A phenylalanine sits in a loop near the end of the target chain, beside a stretch of helical surface that mixes leucines with charged and polar side chains. The target is a putative ModE-family transcriptional regulator from Desulfovibrionaceae, possibly just one domain of it, and the binder is a nanobody. Every structure and outcome here comes from computer prediction, not from a laboratory measurement.

The target sequence is: MKRNPEIILRLRVWLEQEDQTYIGIGSTLLLQQVEKLGSLRKAAEALGMSYRRAWGKLKSAEERIGKPLVEKTKGKGQRFNLSPYGKEVMEEFLQFYLDVEEYATKRATEVLGMDVTKSGEFYRDDME

The starting nanobody is: EVQLVESGGGLVQAGGSLRLSCVASGITLDNAYMAWYRQPPGNERDWVATILGSVTSYADSVKGRFTVSRDNAKNTLYLQMNSLEPEDTATYYCWDYKNKIWGQGTLVTVSS

Predicted starting complex, target first:
Amino acid sequence: MKRNPEIILRLRVWLEQEDQTYIGIGSTLLLQQVEKLGSLRKAAEALGMSYRRAWGKLKSAEERIGKPLVEKTKGKGQRFNLSPYGKEVMEEFLQFYLDVEEYATKRATEVLGMDVTKSGEFYRDDME
Amino acid sequence: EVQLVESGGGLVQAGGSLRLSCVASGITLDNAYMAWYRQPPGNERDWVATILGSVTSYADSVKGRFTVSRDNAKNTLYLQMNSLEPEDTATYYCWDYKNKIWGQGTLVTVSS
Repeated sequence: MKRNPEIILRLRVWLEQEDQTYIGIGSTLLLQQVEKLGSLRKAAEALGMSYRRAWGKLKSAEERIGKPLVEKTKGKGQRFNLSPYGKEVMEEFLQFYLDVEEYATKRATEVLGMDVTKSGEFYRDDME
Repeated sequence: EVQLVESGGGLVQAGGSLRLSCVASGITLDNAYMAWYRQPPGNERDWVATILGSVTSYADSVKGRFTVSRDNAKNTLYLQMNSLEPEDTATYYCWDYKNKIWGQGTLVTVSS
């Protein structure tokens, strides 16, 4: 006997400093797409945000963290890669996010008596 | 259309190893948000492991014994299972969180 519909877990987590985003899932996903696509413009398109907004998110994160997160590679086409620190931050925050999400699912069962399904979708408009 | 097809299951003695494969079509697996689940006979599906981009997380019962990896060129997700125990007997499924698609499953039987 099936109980429908599913209960969906949606989780948003970000860190702030002085009322501004320090790091969050939005900037982390942007970094992931930059690594995959080699282009901030293409990364922005993949996430459904304008290039200007993507640039702003990146610059804000770099300012708050105090280190470059991306760097240009040599050659034509204005290719971008993650800096070594940018890759580290991205992977660390993704691991943190994944740990928190798993814990939230487990606690929903333990505390709320609910088996929840992870949404599989990240809320892209969150950090605005 | 999106499809996930698991393979690599079979009969193995306790202490043995198996490597499961999940081949995807209709999507690419690079940076995918995917998981392995298992369903023991007569029980509900249990979470085994998740991969999100380059990071992974594991259920306590399999930590240190199971490893998830991905081969983007083959569009394949792997589950390496070592030090298998009879309690690991189950049908193993891969799951794509974004598209909400299950594979058909592959049966792993661990005998004492």

Numbering runs sequentially along each chain, without an antibody scheme. Edited residues belong to the binder, and the residues they touch belong to the target. Each candidate is compared with the reference, the best design so far, which at first is the starting nanobody.

What happens with glutamate in place of Thr50 in CDR2 and glutamine in place of Lys100 in CDR3? The model cannot place the starting nanobody reliably, so neither old residue has a known partner. The candidate comes out behind in the prediction. Its position is just as uncertain, so contacts offer no explanation.

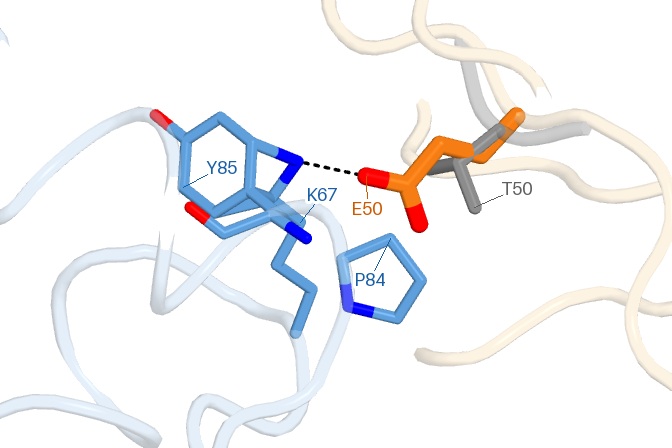
Glutamate in place of Thr50 with target Lys67, Pro84 and Tyr85; close-ups show old side chains in gray, new ones in orange and target residues in blue. Dashes in these pictures mark polar contacts in a single prediction; the description keeps to bonds found in a majority of the models.

What does tyrosine do in place of Gly53? This CDR2 glycine has no side chain and no established contact. Computed binding goes up, and the candidate becomes the reference. The nanobody now settles on the target with Tyr53 against the helical Gln32, probably because the ring supplies a contact surface that glycine lacks.

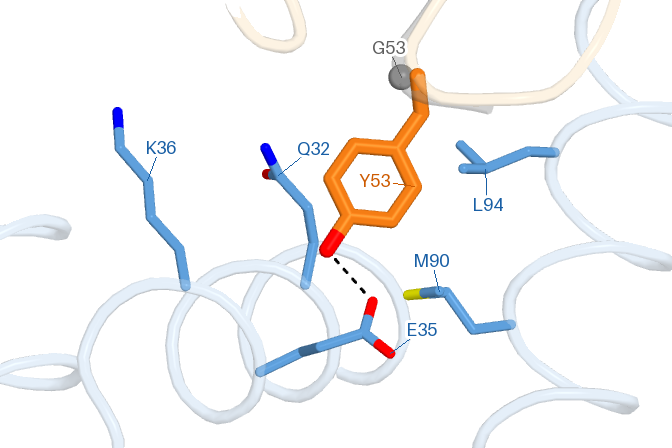
Tyrosine in place of Gly53, with target Gln32, Glu35, Lys36, Met90 and Leu94.

How about valine in place of Tyr33 in CDR1, with serine in place of Lys98 in CDR3? Tyr33 lies against Leu98, Gly120 and Phe122 and hydrogen-bonds to Glu101, while Lys98 grazes Gly120. Predicted binding is about level, and the reference stays. The nanobody shifts, leaving Val33 on Phe122 and Ser98 brushing Gln33. New contacts from the binder's Asn31 and Glu44 may offset those lost by its Leu52 and Tyr53.

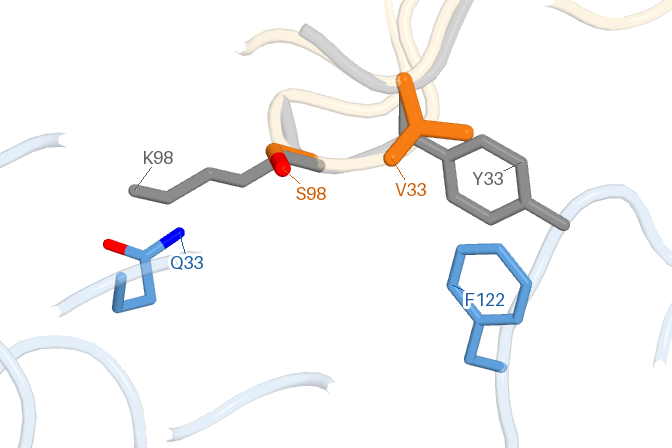
Valine in place of Tyr33 and serine in place of Lys98, with target Gln33 and Phe122.

What follows from glycine in place of both Leu52 and Val55 in CDR2? Leu52 touches Leu98 and Phe122, and Val55 rests on Glu91, Leu94, Gln95 and Leu98. By the model, this candidate is far less likely to bind. It has no dependable placement, plausibly because the glycines remove hydrophobic contact and loosen the loop.

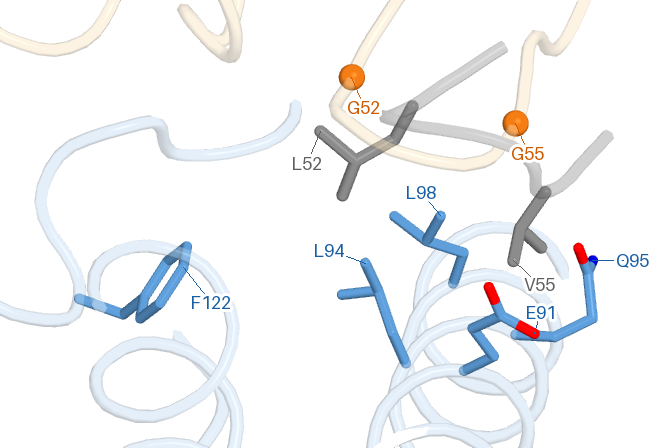
Glycines in place of Leu52 and Val55, with target Glu91, Leu94, Gln95, Leu98 and Phe122.

And asparagine in place of Tyr53, with glycine in place of Ser57? Tyr53 leans on Gln32, while Ser57, also in CDR2, only skims Gln95 and Asp99. The pair is predicted to diminish binding sharply. The model finds no settled position, which could reflect the missing ring, a floppier loop or both.

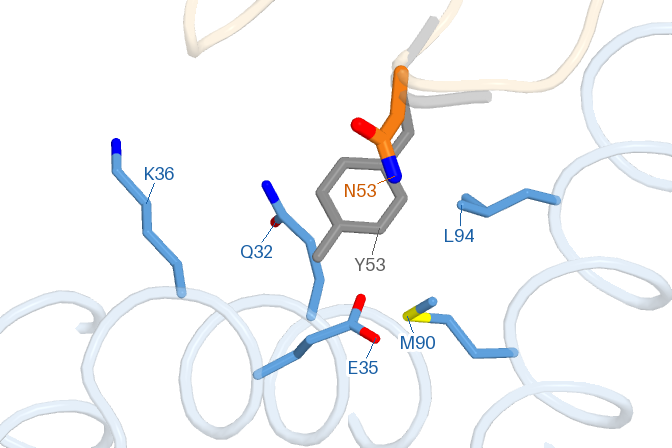
Asparagine in place of Tyr53, with target Gln32, Glu35, Lys36, Met90 and Leu94.

What comes of tyrosine in place of Leu52 and tryptophan in place of Tyr53? The leucine meets Leu98 and Phe122, and the old tyrosine meets Gln32. Computed binding hardly moves, so neither edit is kept. Tyr52 touches Leu94 and Phe122, Trp53 reaches Gln32 and Lys36, and the binder's Ser57 hydrogen-bonds to Asp99. There seems to be room for larger rings, though no net reward.

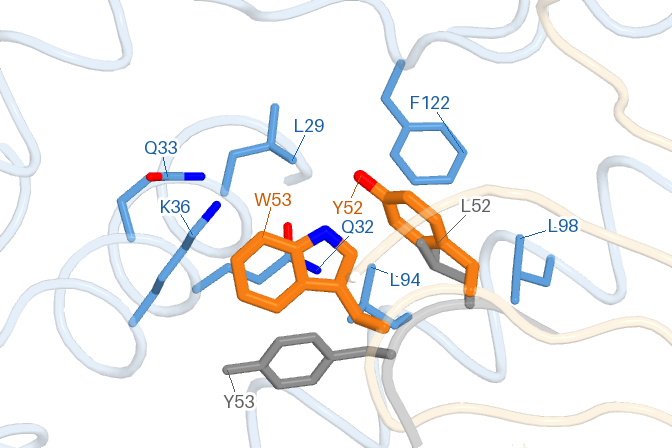
Tyrosine in place of Leu52 and tryptophan in place of Tyr53, with target Gln32, Lys36, Leu94, Leu98 and Phe122.

How does CDR1 take leucine in place of Asn31 and phenylalanine in place of Tyr33? Asn31 has no lasting partner, whereas Tyr33 touches Leu98, Gly120 and Phe122 and bonds to Glu101. The candidate comes out ahead in the prediction, and both edits carry forward. Leu31 lies along Gln32 and Lys36, its backbone hydrogen-bonding to Tyr123. Phe33 gives up the Glu101 bond but keeps the other contacts and adds Tyr123. Extra nonpolar contact may be the reason, though neither edit is tested alone.

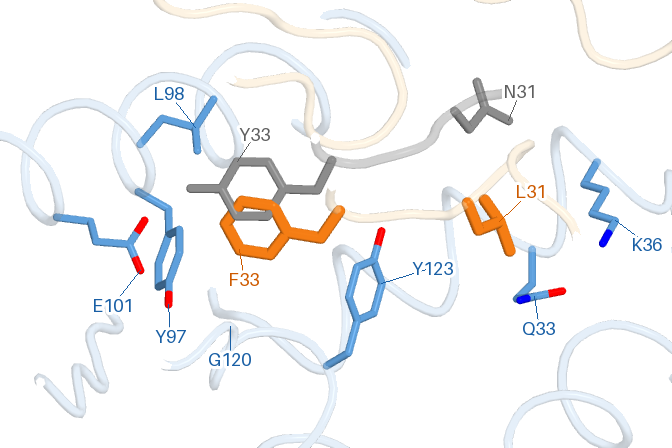
Leucine in place of Asn31 and phenylalanine in place of Tyr33, with target Gln33, Lys36, Leu98, Glu101, Gly120 and Tyr123.

What if the edit is lysine in place of Thr56? This CDR2 threonine hydrogen-bonds to Gln95 through its backbone. Computed binding goes down steeply. The nanobody no longer docks reliably, which the contact alone does not explain, since lysine has the same backbone. The branched threonine may help shape the loop.

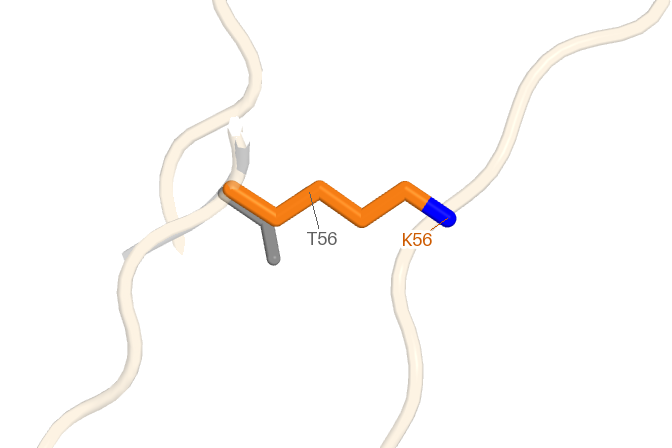
Lysine in place of Thr56, with no target residue near enough to draw.

What is the effect of threonine in place of Asp30? The CDR1 aspartate forms a salt bridge with Lys36. This candidate falls far behind in the prediction. Its placement becomes uncertain, probably because a neutral threonine cannot pair with the lysine's positive charge.

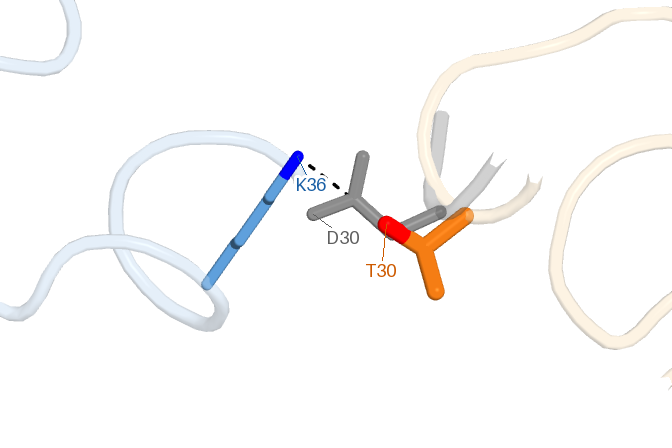
Threonine in place of Asp30, with target Lys36.

What about glycine in place of Asp30, together with proline in place of Thr56? The old residues provide the Lys36 salt bridge and the backbone bond to Gln95. The model rates the candidate much less likely to bind, and gives it no firm position. Glycine has no charge, and proline constrains the backbone and lacks an amide hydrogen, so either could be responsible.

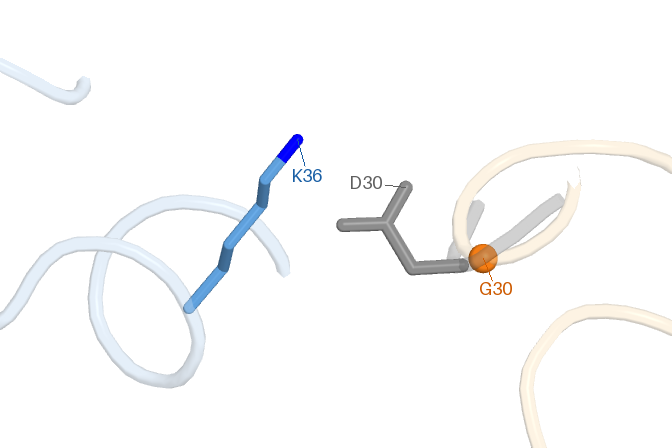
Glycine in place of Asp30, with target Lys36.

How does alanine fare in place of Val55? In the current reference, the valine contacts Glu91, Leu94 and Leu98. The edit is predicted to boost binding and joins the reference. Ala55 nestles against Leu94, Gln95 and Leu98, and the binder's Thr50 and Ser57 now reach Glu102, although its Phe33 and Leu52 leave Leu98. A lone methyl group may let CDR2 sit more snugly on the helix.

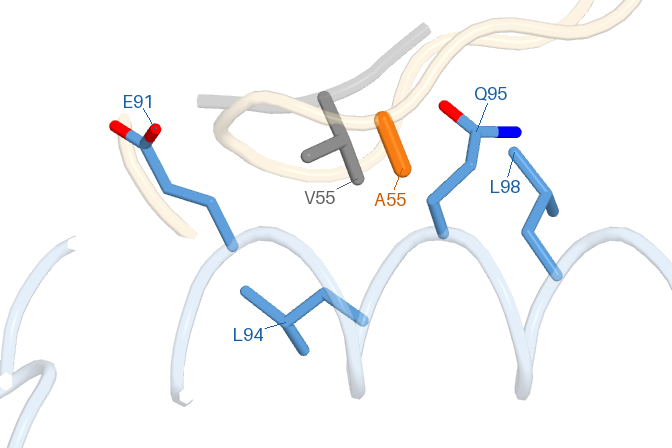
Alanine in place of Val55, with target Glu91, Leu94, Gln95 and Leu98.

Where does the design stand with asparagine in place of Ser54 and serine in place of Ala55? Ser54 touches Glu91, next to the alanine's patch of Leu94, Gln95 and Leu98. Computed binding drops a long way, and no trustworthy complex emerges. A hydroxyl may sit poorly between leucines, or asparagine may crowd the turn.

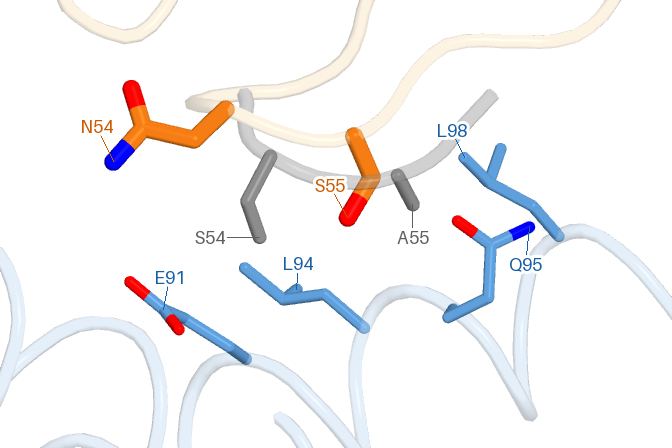
Asparagine in place of Ser54 and serine in place of Ala55, with target Glu91, Leu94, Gln95 and Leu98.

What happens in CDR3 with asparagine in place of Tyr97 and aspartate in place of Lys98? Tyr97 rests on Lys118, while Lys98 touches Gly120 and forms a salt bridge with Glu121. The candidate comes out well behind in the prediction. The nanobody moves, Asn97 just brushes Gly120, and Asp98 takes over Lys36 from the binder's Asp30. Reversing the charge beside Glu121 may drive the shift, though the lost ring could also contribute.

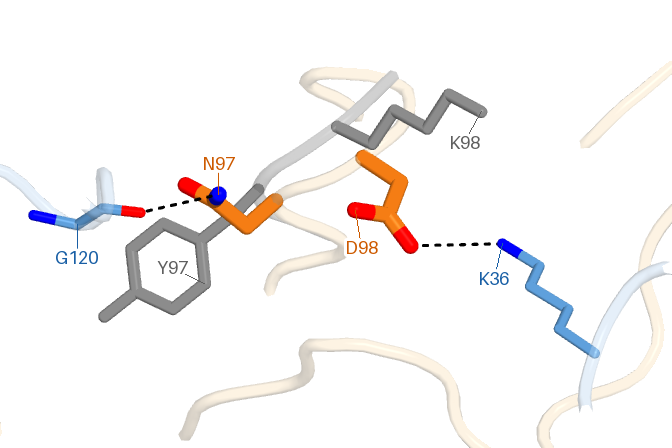
Asparagine in place of Tyr97 and aspartate in place of Lys98, with target Lys36 and Gly120.

What of tyrosine in place of Phe33 and leucine in place of Tyr53? Phe33 now contacts the target's Tyr97, Gly120, Glu121 and Phe122. Tyr53 covers Gln32, Met90 and Leu94 and hydrogen-bonds to Glu35. This pair is predicted to diminish binding. Tyr33 regains the Glu101 bond, but Leu53 keeps only Gln32 and Leu94, and the binder's Thr50 loses Glu102. The losses seem to outweigh the restored bond.

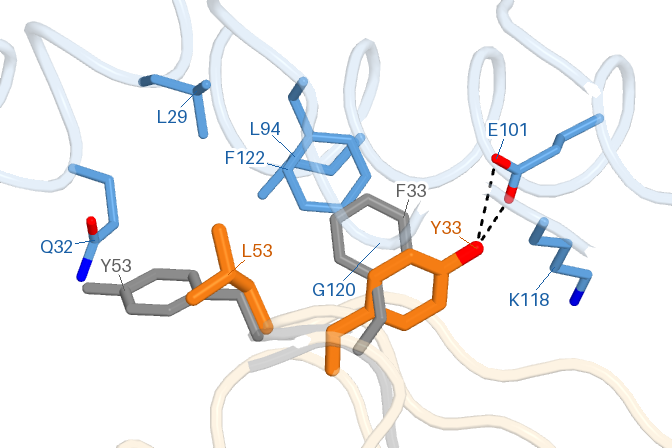
Tyrosine in place of Phe33 and leucine in place of Tyr53, with target Gln32, Leu94, Glu101, Lys118, Gly120 and Phe122.

What does asparagine in place of Tyr53 do by itself? The tyrosine still spans Gln32, Glu35, Met90 and Leu94. By the model, binding becomes far less likely. Asn53 holds Gln32 and Leu94 but misses Met90 and Glu35, suggesting that the ring's reach and its hydroxyl matter here.

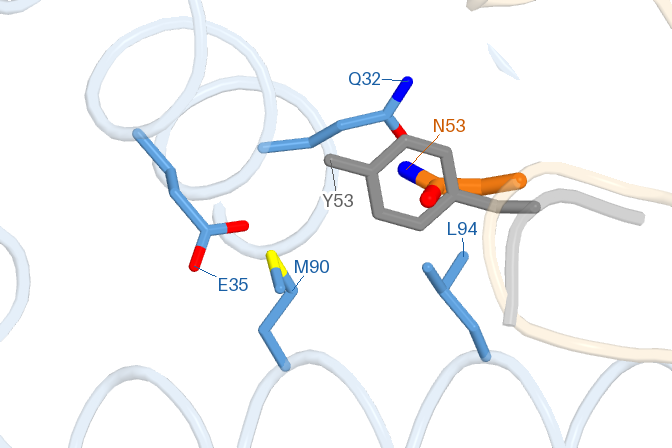
Asparagine in place of Tyr53, with target Gln32, Glu35, Met90 and Leu94.

How about histidine in place of Phe33 and isoleucine in place of Leu52? Phe33 meets the target's Tyr97 and the loop from Gly120 to Phe122, while Leu52 touches only Phe122. Computed binding rises, making this the new reference. His33 retains the loop contacts, and Ile52 touches both Leu98 and Phe122. A more polar ring may suit Glu121, and isoleucine's branching may fit the hydrophobic patch better, but the credit cannot be divided.

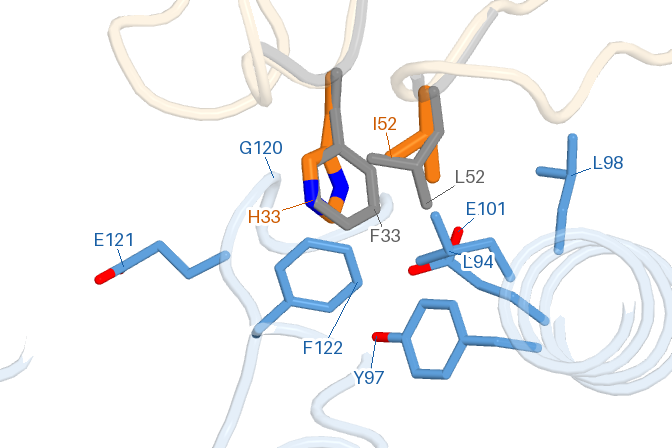
Histidine in place of Phe33 and isoleucine in place of Leu52, with target Leu94, Tyr97, Leu98, Gly120, Glu121 and Phe122.

And serine in place of Tyr53? The ring lies across Gln32, Met90 and Leu94, with its hydrogen bond to Glu35. The candidate comes out behind in the prediction. Ser53 makes only a hydrogen bond to Gln32, apparently too little to replace the ring. The contacts do not explain why serine costs less than asparagine did in the previous reference.

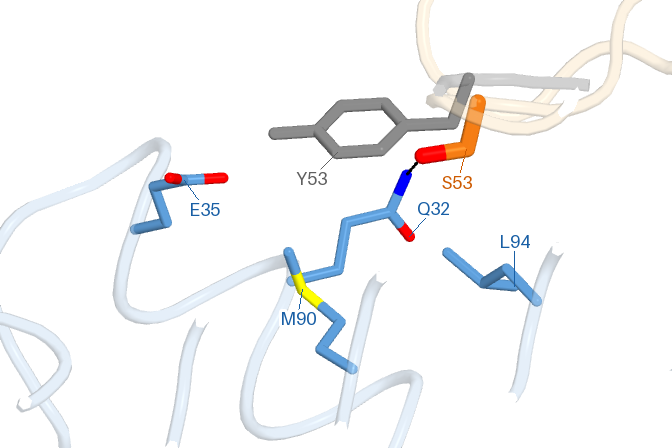
Serine in place of Tyr53, with target Gln32, Glu35, Met90 and Leu94.

The best design overall carries Leu31, His33, Ile52, Tyr53 and Ala55. It comes out far ahead of the start in the prediction, with moderate confidence in its interface.

Its sequence is: EVQLVESGGGLVQAGGSLRLSCVASGITLDLAHMAWYRQPPGNERDWVATIIYSATSYADSVKGRFTVSRDNAKNTLYLQMNSLEPEDTATYYCWDYKNKIWGQGTLVTVSS

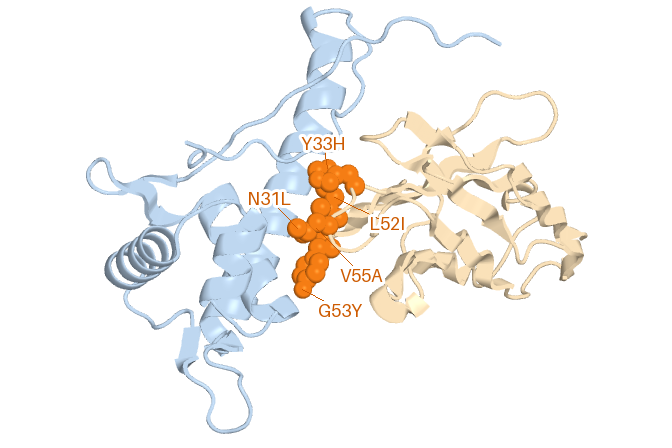
The final complex, with the target in pale blue, the binder in pale orange and side chains that differ from the start as orange spheres.

Against this target, the predictions favor a large aromatic at binder position 53, with tyrosine covering Gln32, Met90 and Leu94 and bonding to Glu35. They favor a small nonpolar residue at 55 against Leu94 and Leu98, and an aspartate at 30 facing Lys36. With less certainty, since these edits came in pairs, they favor aliphatic side chains at 31 near Gln32 and at 52 near Phe122, and histidine at 33 beside the target's loop. The binder's Thr56, Tyr97 and Lys98 look worth keeping. The predictions argue against shrinking position 53, neutralizing 30 or putting lysine at 56, and paired edits also caution against glycines in CDR2, a polar residue at 55 and a negative charge at 98.